# Fitting a minibinder to the sheet of a DUF4286 protein

The target is a DUF4286 domain-containing protein from Cytophagales: MILYNVTSSLDPEIEDQWVAYMRDTHMPEVMETGFFLKSQLCRLLNEEDNGITYAAQYYCISLEQLEEYQQVAAPALRADMEKHFAGRYASFRTMLEVID

The starting minibinder has 79 residues: SREQFKDYLRIGHHVAKVQLRAVEGPNDPEKDRMLKDILDSVIAKFDSGELNEAQAKAEFVEAVNAVFADHPGIEFSMN

A model of the two together, with the target as the first chain:
């Protein structure tokens, strides 16, 4: 099983709007693609420098499925996020193998 | 505004530090310095007019991803 992790740091001014959009719109649309079994949104605790950081986490059955998602679905979903929050957040994307 | 764009680069620098801690732990002073130097360099080029916003964003994204080139499957983006 693959954990697709999207870590994002935010402009403080958009935190409430970004979280609401992630929970109510973006993450449900990602799940509706059918590539992921489960998702969760986590807030990073104990940040230094007054940073505001979240991890959106999605579980996929294989790296091949995740790579297909990145090719066929991810561009439109990323563009929708940019349309709402351009210039207000930055992201790191990582792929982790679930061992247990 | 120009100040909003620089704050956006600082947000990118922050998430890069968070990622560095996740993959290297708290004790990678060389990569910490590299990330800070990238931020300072891109801000200086933007302030002087050498780079516009799009060029500064592209240079910053490319340079940050290069710091993590030893960790395949990691991607930094500014959005």
């Amino acid at each position: 099983m693959i954990l697709y992790n999207v870590t994002s740091s935010l402009d403080p001014e958009i935190e409430d709007q970004w979280v609401a959009y992630m929970r109510d719109t973006h993450m449900p649309e990602v799940m509706e693609t059918g590539f992921f079994l489960k998702s969760q949104l986590c807030r990073l605790l104990n940040e230094e420098d007054n940073g505001i950081t979240y991890a959106a986490q999605y579980y996929c059955i294989s790296l091949e499925q995740l790579e297909e998602y990145q090719q066929v679905a991810a561009p439109a979903l990323r563009a929708d996020m940019e349309k709402h929050f351009a210039g207000r957040y930055a992201s790191f994307r990582t792929m982790l193998e679930v061992i247990d | 505004s120009r100040e909003q764009f620089k704050d956006y680069l600082r947000i990118g620098h922050h998430v890069a530090k968070v990622q560095l801690r996740a993959v290297e732990g708290p004790n990678d002073p060389e990569k910490d310095r590299m990330l800070k130097d990238i931020l300072d360099s891109v801000i200086a080029k933007f302030d002087s007019g050498e780079l516009n916003e799009a060029q500064a964003k592209a240079e910053f994204v490319e340079a940050v991803n290069a710091v993590f080139a030893d960790h395949p499957g990691i991607e930094f983006s500014m959005n």

The binder's first helix lies across the target's sheet, over T7–S9 and A90–F92, while a short binder strand pairs with target S91 and R93. Several binder side chains gather around target F92, and charged residues line the rim of the site. All structures and binding effects here are computed, not measured, and may be mistaken.

Each candidate is made from the incumbent, the best design so far, and changes always refer to binder residues.

## The paired strand and neighbouring helix

The first candidate combines V23->L and N79->S. V23 has no steady target contact, while N79 rests on target Y89 and pairs with its backbone. In silico, these changes should raise affinity, and both carry forward. S79 loses the backbone bond but touches target E82 as well as Y89. L23 still makes no steady contact, though leucine may stabilize the helix.

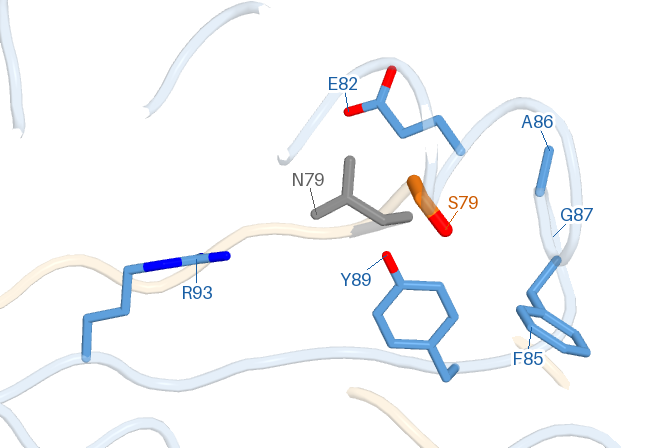
N79->S near target E82 and Y89, with the old side chain gray, the new one orange and target residues blue. Throughout, dashed lines are the polar contacts of just the one model drawn; only those that persist from model to model count as bonds in the text.

Next come Y8->T, V15->T and S77->N. Y8 touches target G87 and Y89, V15 covers target T7–S9 and A90, and S77 hydrogen-bonds to target R93. The candidate is predicted to bind more weakly than the incumbent. The threonines hydrogen-bond to target G87 and S9, but that may not repay the loss of nonpolar surface and of the R93 bond.

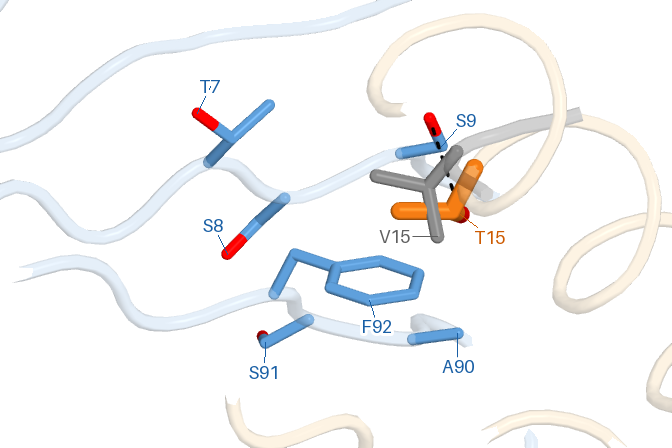
V15->T among target T7–S9 and A90–F92.

Q19->E, E75->L and S77->L alter three polar residues. Q19 lies on target F92 and T94, E75 forms a salt bridge with target R78, and S77 bonds to target R93. Think of this set as a predicted downgrade. The strands stay paired, but leucines cannot keep the polar links to the arginines, a likely cost. E19 also loses target T94.

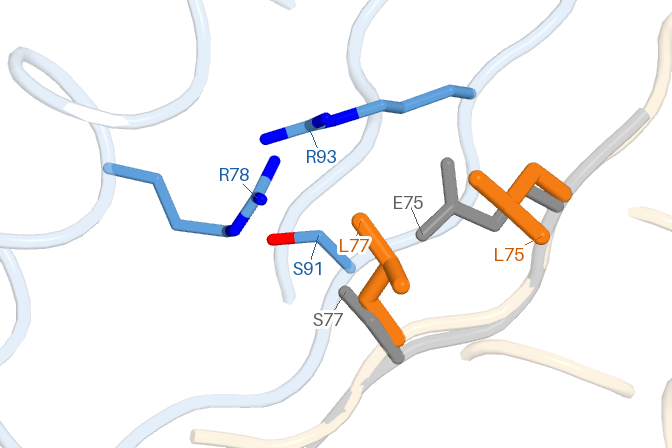
S77->L and E75->L beside target R78, S91 and R93.

A16->L and G73->I enlarge residues that only graze target F92 and R93–M95, respectively. Computed affinity falls sharply. L16 now reaches F92, while binder Y8 and Q19 lose target Y89 and T94. Crowding may be responsible, or the loop may need glycine's flexibility.

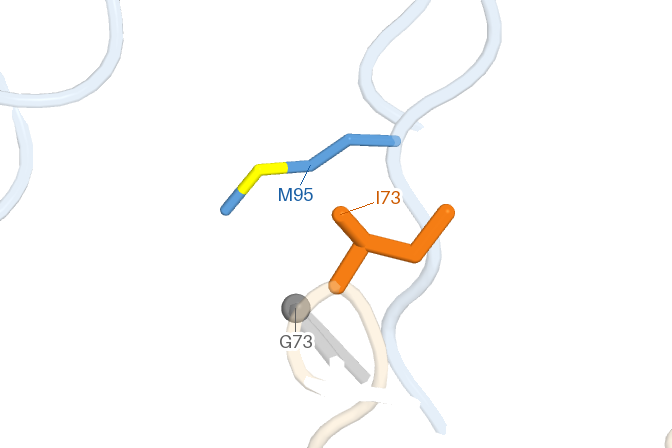
G73->I near target M95.

Another candidate carries G12->F, A16->M and S79->W. G12 and A16 brush target A90 and F92, and S79 lies against target E82 and Y89. It is modelled as much the weaker binder. F12 and M16 make firmer contacts, but W79 hardly engages and binder F68 leaves target F92, suggesting that the added bulk props the surfaces apart.

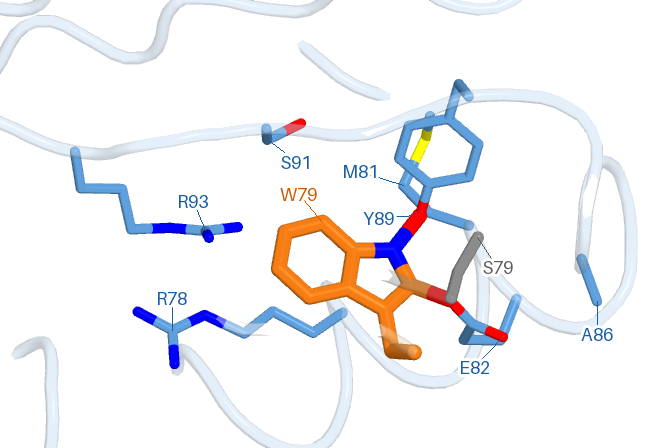
S79->W near target R78, E82, Y89 and R93.

## Around target F92

Q19->W, F68->W and E75->N replace two neighbours of target F92 and the partner of target R78. Expect a downgrade to binding. Both tryptophans keep their predecessors' contacts. N75 hydrogen-bonds to target R93 but gives up the salt bridge, which may account for some of the loss.

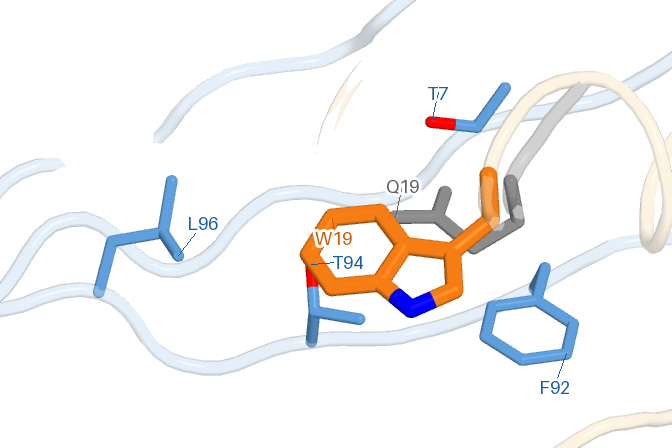
Q19->W beside target T7, F92 and T94.

With Y8->T, Q19->I and F68->M, the contacts at stake are target G87 and Y89 for Y8, T94 for Q19, and F92 for both Q19 and F68. In silico, this should lower affinity. T8 bonds to the backbone of target G87 but loses Y89, and I19 trades target T94 for T7. M68 stays on target F92. Removing two aromatic rings plausibly loosens the fit.

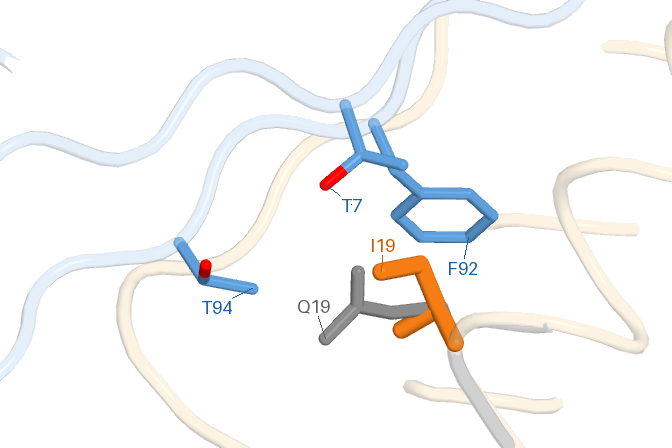
Q19->I beside target T7, F92 and T94.

V15->I, F68->V and E75->D change residues touching target T7–S9 and A90, F92, and R78 and R93, respectively. The result is predicted to bind far more weakly. D75 bridges both target arginines, yet I15 loses target S8 and S9, and binder I11 loses target L10. Isoleucine may lift the helix, while V68 offers target F92 less surface.

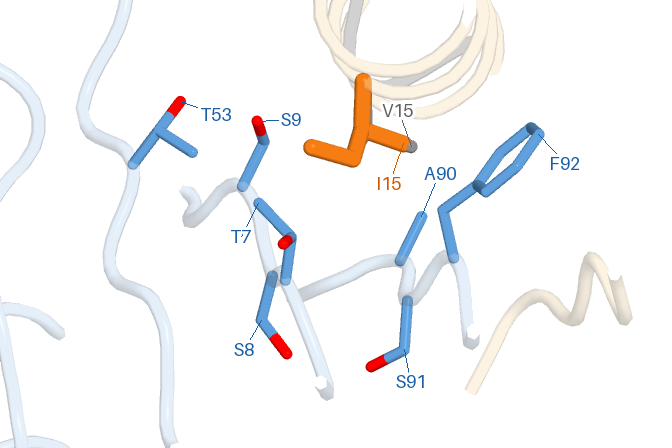
V15->I among target T7–S9 and A90–F92.

A16->Y and F76->M both border target F92, which A16 skims and F76 presses against. Think of the pair as a large predicted downgrade. Y16 finds no steady contact, M76 scarcely reaches the target, and binder F68 loses F92. The hydrophobic cluster seems to be disrupted.

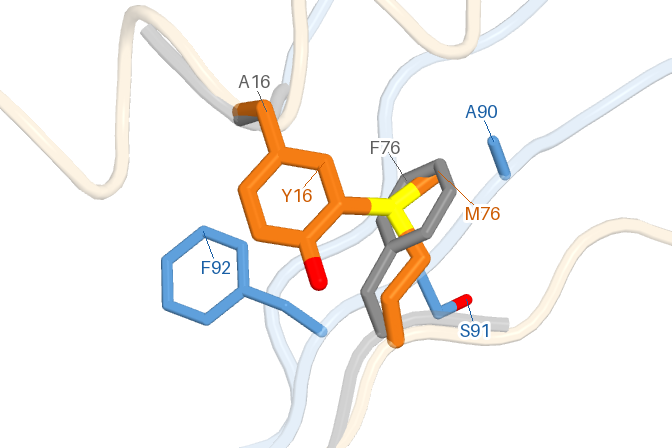
F76->M and A16->Y near target A90–F92.

Now take H14->K, Q19->G and F76->L. H14 hydrogen-bonds to target E47 and touches G51, while the other two lie on target F92. Computed affinity is about the same, so the incumbent stays. K14 loses the hydrogen bond and G19 makes little contact. However, L76 holds F92 and binder V15 and L23 join it, perhaps compensating.

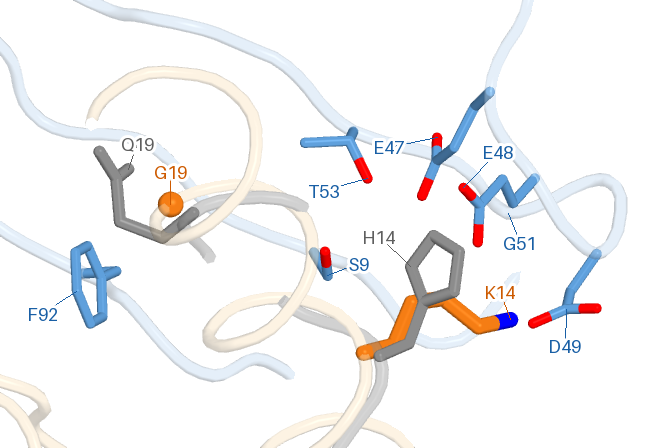
H14->K and Q19->G with target E47, G51 and F92.

Q19->F, F68->H and S77->A affect two contacts with target F92 and a hydrogen bond to target R93. This candidate is modelled as a far weaker binder. Both new rings touch F92, but histidine is probably too polar for the cluster, and A77 has no hydroxyl to offer R93.

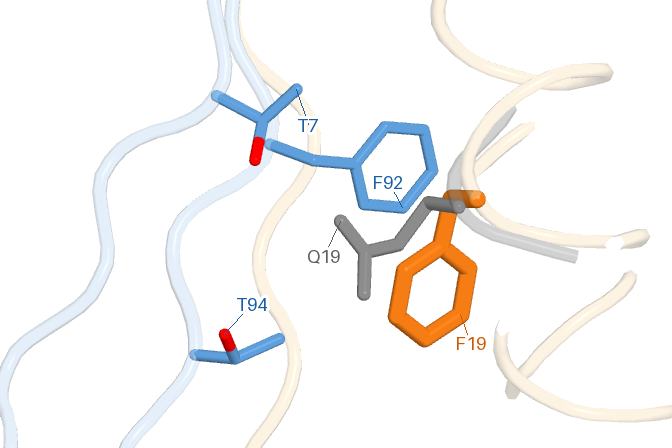
Q19->F beside target T7, F92 and T94.

## The acidic rim and the binder's loop

Q4->R, Y8->F and D28->N come together. Q4 and D28 lack steady target contacts, and Y8 lies on target G87 and Y89. Think of this as a predicted upgrade, and it becomes the incumbent. R4 forms salt bridges with target D11 and E13, despite the like charge of target R88 nearby. F8 keeps its contacts and N28 makes none, so the bridges are a plausible explanation, although no change is tested alone.

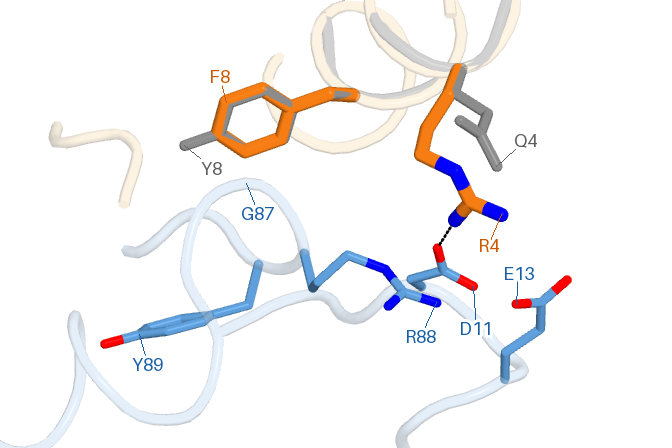
Y8->F and Q4->R near target D11, E13 and G87–Y89.

I74->Y and F76->W enlarge two residues on target F92, with I74 also touching target T94. In silico, affinity should drop steeply. The new rings keep those partners, but binder F8 and Q19 lose target Y89 and T94, as though the bulk shifts the helix.

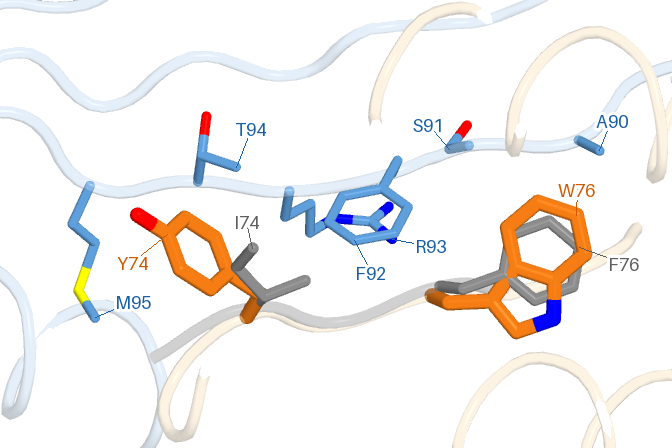
I74->Y and F76->W along target A90–M95.

In H14->K, V64->I and E75->H, the old residues respectively bond to target E47, graze F92 and bridge to R78. The candidate is expected to be the weaker binder. I64 gains a firmer contact with F92, which apparently does not offset losing both polar links.

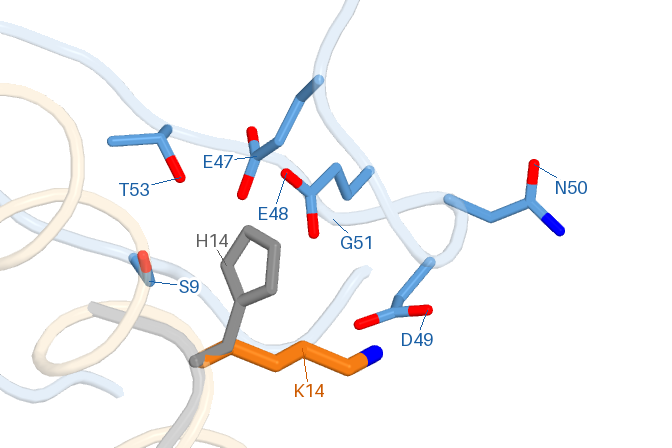
H14->K near target S9 and E47–G51.

F8->Y, V18->S and I74->A act on contacts with target G87 and Y89, L44, and F92 and T94, respectively. Count this as a predicted upgrade, with all three carried forward. Y8 keeps its partners, S18 nearly leaves L44, and A74 retains only F92. Binder Q19 now reaches target T7 and binder L23 reaches F92, so the smaller side chains may let the helix settle differently.

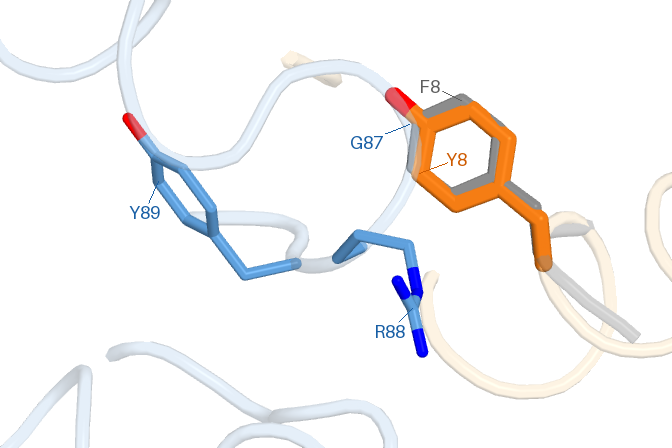
F8->Y beside target G87, R88 and Y89.

A74->L and E75->H replace the alanine on target F92 and the glutamate paired with target R78. Computed affinity falls a long way. L74 reaches target T94, but H75 loses the salt bridge, and distant binder R4 loses target D11 and E13. The whole binder may have shifted.

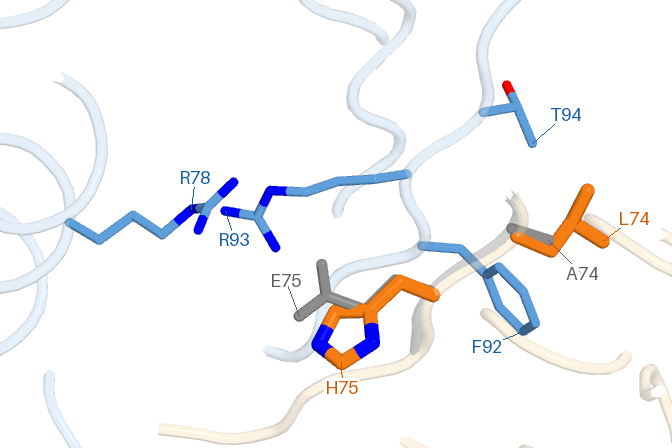
E75->H and A74->L near target R78 and F92–T94.

Consider R4->K, I11->V and A74->N. R4 bridges to target D11 and E13, I11 covers target S9–D11, and A74 touches target F92. This candidate is predicted to bind much more weakly. K4 keeps the bridges and N74 hydrogen-bonds to target T94, but V11 loses target D11, and binder Q19 and L23 lose target T7 and F92. Poorer helix packing may outweigh the added hydrogen bonding.

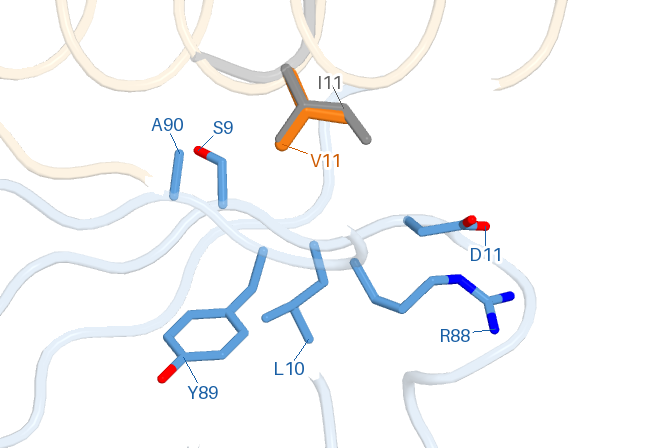
I11->V beside target S9, L10 and D11.

## What the target wants

The best design, predicted to bind far better than the start, carries Q4->R, V18->S, V23->L, D28->N, I74->A and N79->S: SRERFKDYLRIGHHVAKSQLRALEGPNNPEKDRMLKDILDSVIAKFDSGELNEAQAKAEFVEAVNAVFADHPGAEFSMS

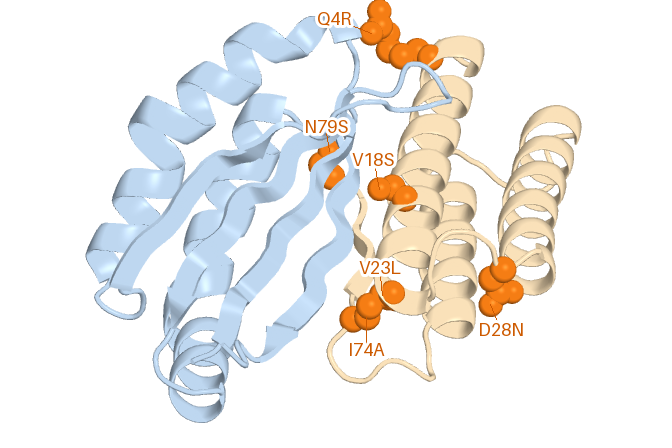
The final complex, with the target pale blue, the binder pale orange and side chains that differ from the start as orange spheres.

Because the changes come in groups, preferences at single positions are inferences. Along the binder's first helix, the predictions favor arginine at 4 facing target D11 and E13, an aromatic ring at 8, and I11 and V15 fitted closely to the sheet. Around target F92, they favor phenylalanine at 68 and 76, leucine at 23 and a small alanine at 74. Leucine at 76 and glycine at 19 are tolerated in one combination.

Along the paired strand, they favor glutamate at 75 for target R78, serine at 77 for target R93, and serine at 79 just beyond. They argue against replacing binder F68, E75 or S77, and against adding bulk at 16 or 74, where extra local contact tends to come with lost contacts elsewhere.